Interviewer: The target is the DUF6883 domain-containing protein from Prosthecobacter sp., possibly just one domain of it. Target sequence: MKLPGSQDAIVEIEKLSDYSLSPDHPVGKHKARVFEASLGLRQDHAEEIQRRLLEAARTYECIATKLTPHGQHYEMDFMFTRAGKSALVRAVWIIRHGEKSPRLVTFHVL
The starting binder is a 91-residue minibinder. Starting sequence: MNLGLSSSDRKELFSELLEIMEKIAAENGNEEGERLVKKYKKGIENIDREKFVEWVKAFVELAEEKGLGPEDDDDTEIMTDIATIASQEER

Computed backbone of the complex, before any changes:
């Protein structure tokens, strides 16, 4: 299925710069290491990745996964290609109850 | 992908999950969650790969069974990622 509200998806830049691409976050650093090794992505690419995730939200199909007290989750798997490198990645989205726009929960290499 | 985690890495990761689960269990009055948090706090200094996988699974399964989840989006991301990391460690 297409991600509901995909045209209005929200990707907070801080989830990328301060977490997923951050070498210093106690949890995120493990993802950042994989992003660099697999795709050459570093912390200073956060704005580029934000744009790529917003494009992905409008492009790829997702599946509805868990429903929590806070919203409906969706998983979106797609091949990410950059500068001659490729990896299968997962973006996880939530639509909070009472809202229409999907928000990025997390993004990681599979 | 194998992350090559050290014992120190597993302890740090599990400590983050423990904080999230303690908050969730307390907010929901979930006695089993509170007991698990106390149990795992006592054992965390000796956490290894097998315990890390087992204990993360236990928290994830409890949260799913009881319909528990963090309200905070950052905590949700961290919990999701630690579950993913534990799944990768199992392989």
Where does it sit?

Designer: Two binder helices do most of the work. In helix 1, E12 pairs with the target's K29, and L13 packs on the target's V27 and H30. In helix 4, acids D73, D74, E77 and D81 face the target's R96, K15 and K31, while I78 packs on its Y19 and H25. A loop around binder residue 70 meets the target's H70. The structures and binding effects here are all model estimates, with no laboratory test behind them. Every swap is in the binder.

Interviewer: Is E16F with D73T something I'd regret ordering, binding-wise?

Designer: E16, in helix 1, packs on target V27; D73, opening helix 4, forms a salt bridge with target R96. No regret predicted: binding improves, and this mutant becomes the current lead. F16 packs on target P26 and V27, and T73 makes a backbone H-bond to target K15. Charged E16 probably suited greasy V27 poorly, but the two swaps can't be separated.

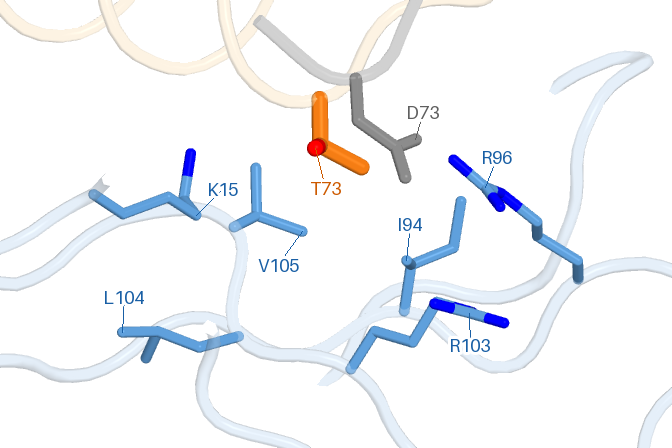
D73T near target K15, R96 and V105, with the old side chain gray, the new one orange and the target blue. Dashes in these pictures mark polar contacts in a single prediction; some don't hold up in repeat predictions, and the text doesn't count them.

Interviewer: True or false: E71H, D74I, E77S and D81T together make the binder a weaker binder of the target?

Designer: E71 touches target H70, D74 bridges K15, E77 bridges K15 and K31, and D81 bridges K31 and H-bonds to Y19. True, and by a wide margin in the predictions; the current lead stays. The model finds no trustworthy pose, so there are no new contacts to read. Removing four acids from a lysine-rich surface is a likely reason.

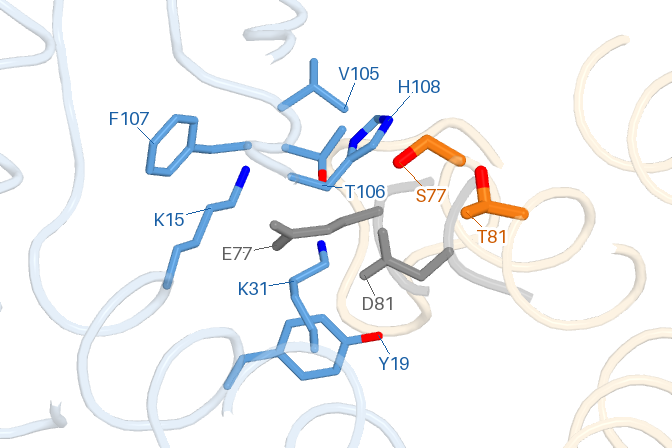
E77S and D81T near target K15, Y19, K31 and T106.

Interviewer: Does combining E12N, L13H, P70D and T84N reduce binding to the target?

Designer: E12 packs on target P26 and bridges K29, L13 packs on V27 and H30, and P70 and T84 only graze H70 and H108. Yes, the predicted loss is large, and the lead is unchanged. N12 and N84 hold nothing steadily, D70 still grazes H70, and H13 keeps V27 and H-bonds to H30. Uncharged N12 can't replace the bridge to K29, which may be part of the cost.

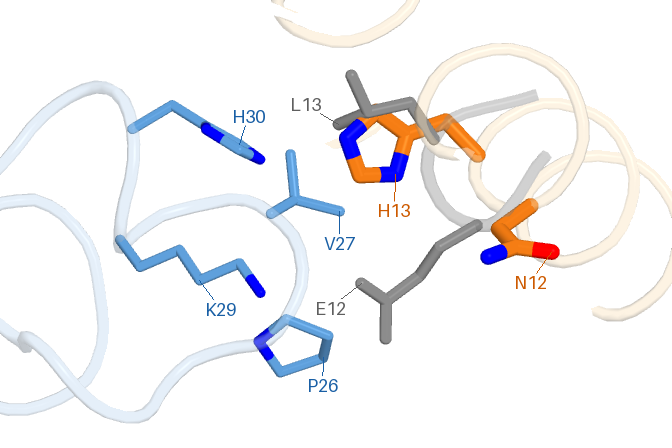
E12N and L13H near target P26, V27, K29 and H30.

Interviewer: Predict the consequence of L3V, F16Y, P70L and I78H for target engagement.

Designer: L3 lightly touches target H30 and V34, F16 packs on P26 and V27, P70 grazes H70, and I78 packs on Y19 and V27. Probably weaker engagement, so the lead stands. Y16 adds an H-bond to H25 and L70 a backbone H-bond to H70, but V3 loses its touch and H78 keeps only Y19. Polar histidine may suit V27 less than isoleucine did.

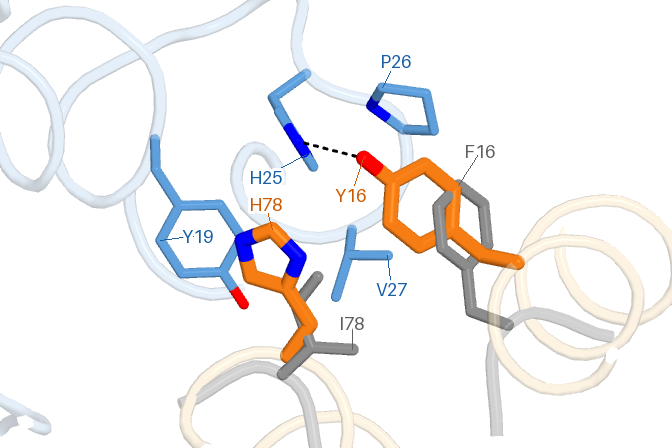
F16Y and I78H near target Y19, H25, P26 and V27.

Interviewer: Is E71D with E77Q something I'd regret ordering?

Designer: E71 packs on target H70 and H-bonds to it through its backbone; E77 bridges K15 and K31 and packs on Y19, V105 and T106. Probably, since binding is predicted to get worse. The lead is kept. D71 keeps both H70 contacts. Q77 keeps the packing and H-bonds to the backbone of V105, but loses both bridges. That missing charge is the likelier cause, though not an isolated one.

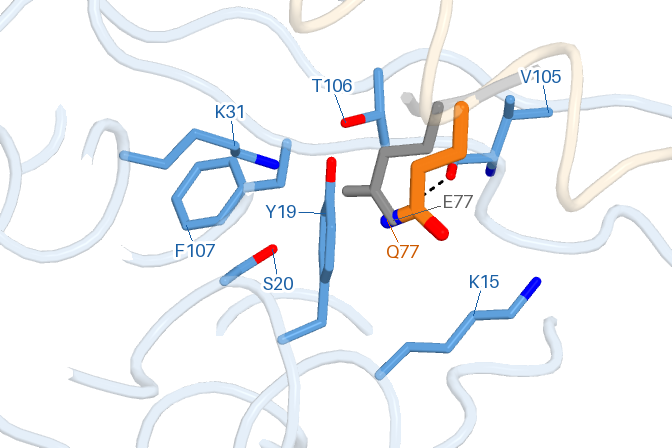
E77Q near target K15, K31, V105 and T106.

Interviewer: True or false: E12R, G67K, D74N and I78P make a weaker binder?

Designer: E12 bridges target K29, D74 bridges K15, I78 packs on Y19 and V27, and loop residue G67 grazes T68 and P69. True, much weaker by prediction; the lead doesn't move. R12 now sits near K29, K67 and N74 hold nothing steadily, and P78 keeps only Y19. Putting positive R12 beside a lysine is plausibly harmful, but four swaps share the blame.

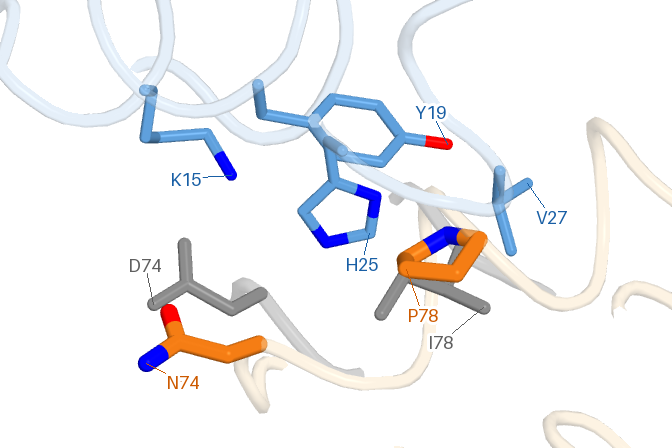
D74N and I78P near target K15, Y19, H25 and V27.

Interviewer: Does the mutant with L3F, E77R, I78M and T80I lose binding?

Designer: L3 is a light touch on target H30 and V34, E77 is the double bridge to K15 and K31, I78 packs on Y19 and V27, and T80 packs on T106. Yes, binding is predicted to drop, and the lead remains. M78 and I80 keep their partners, while F3 finds none. R77 still packs on Y19, V105 and T106, but its positive charge now lies close to K15, a likely penalty.

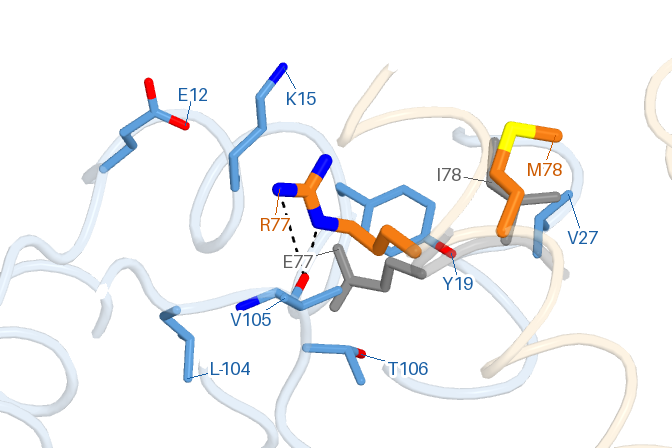
E77R and I78M near target K15, Y19, V27 and V105.

Interviewer: What would you predict for R10Y, E64D, G67D and G69S?

Designer: R10 and E64 have no steady target contact, G67 grazes target T68 and P69, and G69 makes a backbone H-bond to H70. Probably stronger engagement, so this mutant becomes the current lead, on top of F16 and T73. D64 bridges K66, D67 packs on P69, and S69 packs on T68 while keeping its backbone bond; Y10 still touches nothing. The extra loop contacts may help, but no single swap earns the credit.

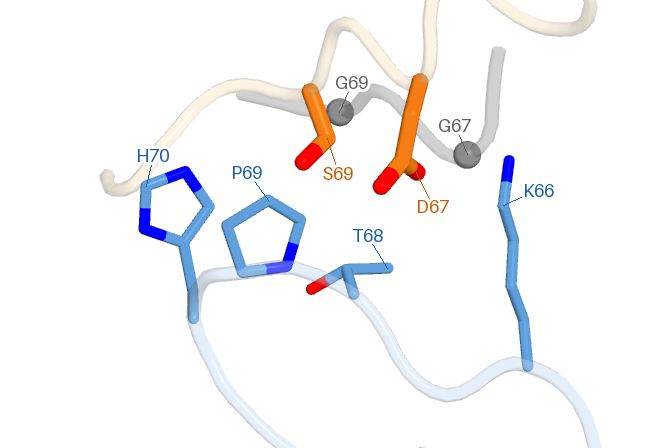
G67D and G69S near target K66, T68, P69 and H70.

Interviewer: Would I regret ordering E71K with T80L?

Designer: E71 packs on target H70, and T80 packs on T106. Not really; predicted binding is about unchanged, and the lead stays. K71 still packs on H70, while L80 only grazes V105 and T106. Contact with H70 apparently doesn't depend on a negative charge at 71.

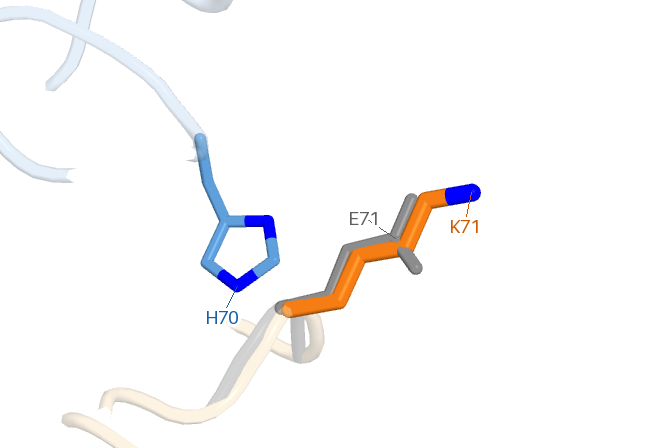
E71K beside target H70.

Interviewer: True or false: D67Y, E71Q, E77A and I82S weaken the binder?

Designer: D67 packs on target P69, E71 on H70 and I82 on V27, while E77 bridges K15 and K31. True, with a large predicted loss, so the lead holds its place. No reliable pose emerges, and new contacts can't be described. Small, uncharged A77 can't bridge the two lysines, which may contribute.

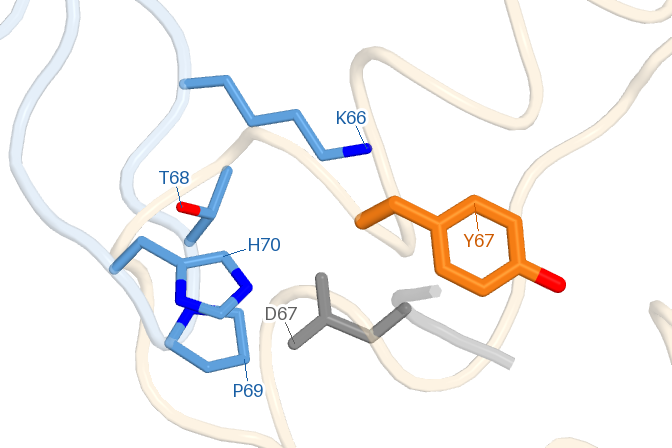
D67Y, laid onto the earlier design's pose, near target K66, T68, P69 and H70.

Interviewer: Does D64N with P70Y reduce binding?

Designer: D64 bridges target K66, and P70 grazes H70. Yes, it is predicted to reduce it; the lead is retained. N64 has no steady contact, Y70 still only grazes H70, and neighboring D67 loses P69. The contacts don't settle which change matters.

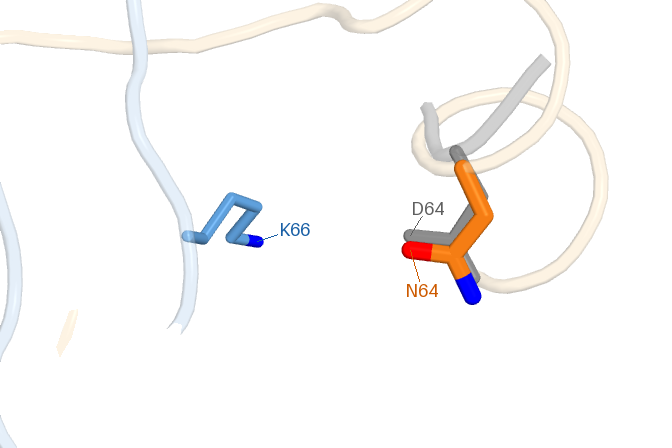
D64N near target K66.

Interviewer: And the consequence of E34L, D48N, E71K and Q88M?

Designer: Only E71 touches the target, packing on H70. Probably no change in engagement, and no change of lead. K71 packs on H70 as before, and the other three new residues stay clear of the target. Swaps outside the interface would be expected to matter little.

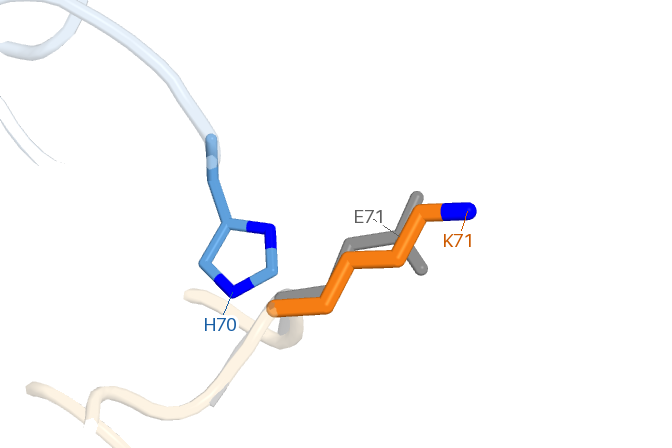
E71K beside target H70, in the mutant that also carries E34L, D48N and Q88M.

Interviewer: Is E12Q, L13D, D67E and D81E an order I'd regret?

Designer: E12 bridges target K29, L13 packs on V27 and H30, D67 packs on P69, and D81 bridges K31 and H-bonds to Y19. Probably, and badly: binding is predicted to be far worse. The lead survives. Again the model settles on no dependable pose. One guess is that charged D13 suits greasy V27 poorly, but nothing here isolates it.

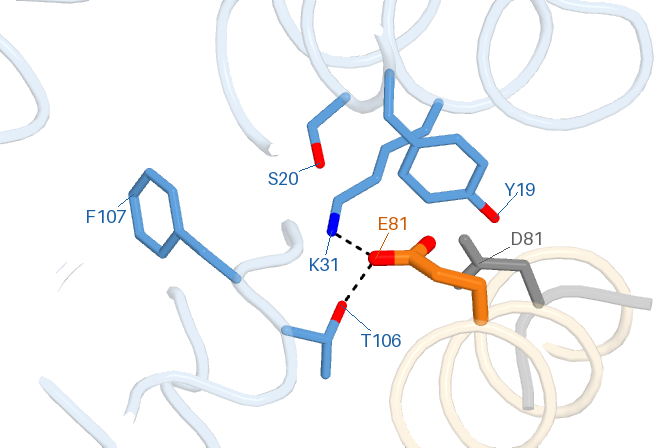
D81E near target Y19, K31 and T106.

Interviewer: True or false: L13A with E71K makes a weaker binder?

Designer: L13 packs on target V27 and H30, and E71 on H70. False; predicted binding barely shifts, and the lead carries on. A13 only grazes V27, and K71 keeps H70. Elsewhere, binder L5 and D9 now pack on H30 and D9 bridges K29, which may make up for the smaller side chain.

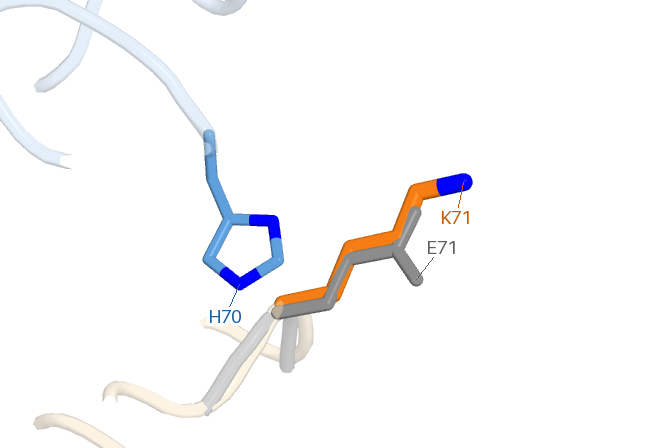
E71K beside target H70, in the mutant that also carries L13A.

Interviewer: Does the set E12V, T73V, E77L and I78M cut binding?

Designer: E12 bridges target K29, T73 makes a backbone H-bond to K15 and packs on V105, E77 bridges K15 and K31, and I78 packs on Y19 and V27. Yes, severely, according to the predictions; the lead is untouched. V12 grazes P26, V73 grazes K15 and R96, L77 packs on Y19 and T106, and M78 keeps only Y19. Greasy V12 and L77 can't pair with lysines, a probable factor.

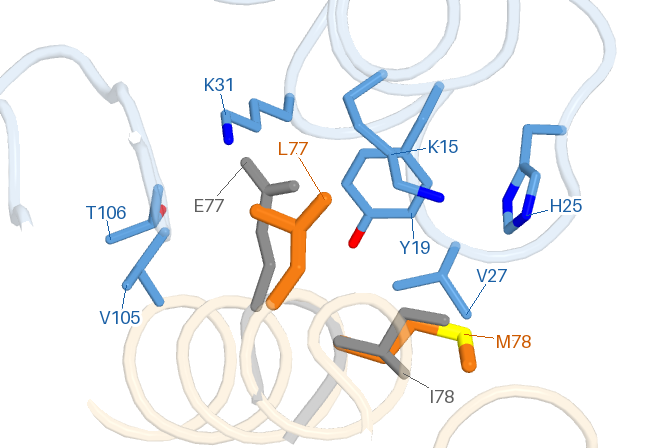
E77L and I78M near target K15, Y19, V27 and K31.

Interviewer: Predict the effect of D64E and D67G.

Designer: D64 bridges target K66, and D67 packs on P69. Probably no change in engagement, leaving the lead as it was. E64 keeps the charge but makes no steady contact, and G67 merely grazes P69. Since both contacts fade at no predicted cost, neither looks essential.

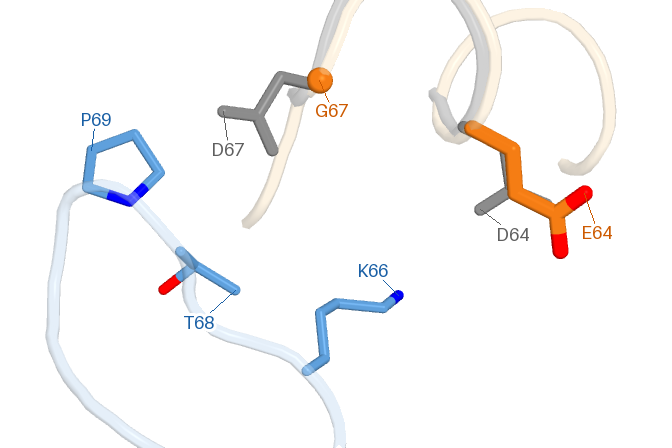
D64E and D67G near target K66, T68 and P69.

Interviewer: Would F16A, K38R, E54A and I82V be a regrettable order?

Designer: F16 packs on target H25, P26 and V27, and I82 on V27; K38 and E54 touch nothing. Not really; binding is predicted to hold, and so does the lead. A16 and V82 only graze V27, while R38 and A54 stay clear. Both contact residues remain nonpolar, which may be enough here.

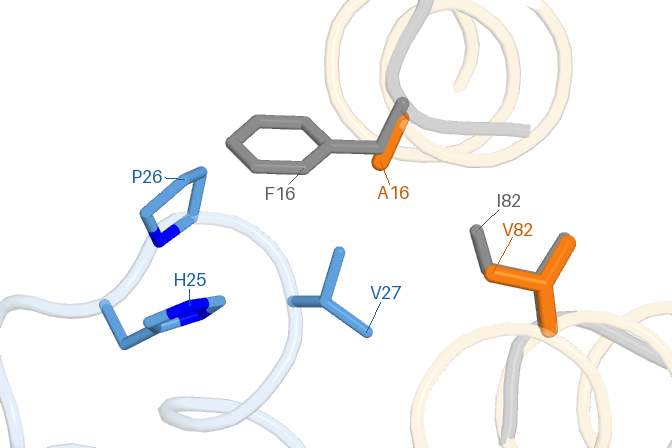
F16A and I82V near target H25, P26 and V27.

Interviewer: True or false: L5T with D74E weakens binding?

Designer: L5 grazes target H30, and D74 bridges K15 while lying close to the target's own E12. True, it is predicted to weaken, and the lead stays. T5 loses its touch, and E74 loses the K15 bridge but remains near that like-charged E12. The lost bridge may matter, though L5T clouds the picture.

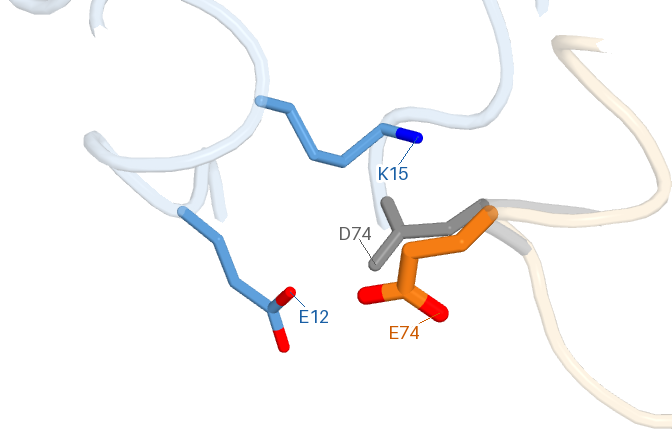
D74E near target E12 and K15.

Interviewer: So which design is the overall best?

Designer: The one carrying E16F, D73T, R10Y, E64D, G67D and G69S, with better predicted binding than the start. Final sequence: MNLGLSSSDYKELFSFLLEIMEKIAAENGNEEGERLVKKYKKGIENIDREKFVEWVKAFVELADEKDLSPEDTDDTEIMTDIATIASQEER

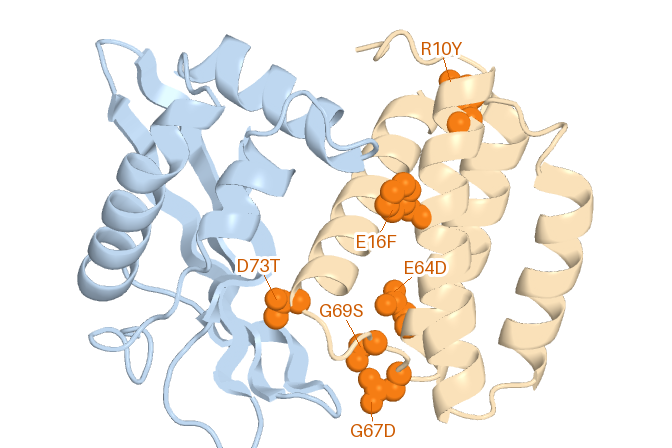
The whole final complex, with the target pale blue, the binder pale orange and the side chains that differ from the start as orange spheres.

Interviewer: What does this target want from a binder?

Designer: The predictions favor acids facing its lysines: E12 toward K29, D74 toward K15, E77 toward K15 and K31, and D81 toward K31. Every mutant that changes one of these is predicted to be worse, even with D74E or D81E, though always alongside other swaps. E77 has the broadest support: S, Q, R, A and L all appear in losing mutants.

Near V27 and Y19, nonpolar side chains look best. Keep I78, since H, P and M all come with losses. Positions 13, 16 and 82 have some slack in size: L13A, F16A and I82V sit in mutants that hold steady, while L13H, L13D and I82S sit in ones that fall far.

The loop is more forgiving. Residue 71 can apparently be E or K against H70, and the contacts of D64 and D67 seem helpful at most. Avoid positive charge at 12 or 77, and avoid stripping several acids at once.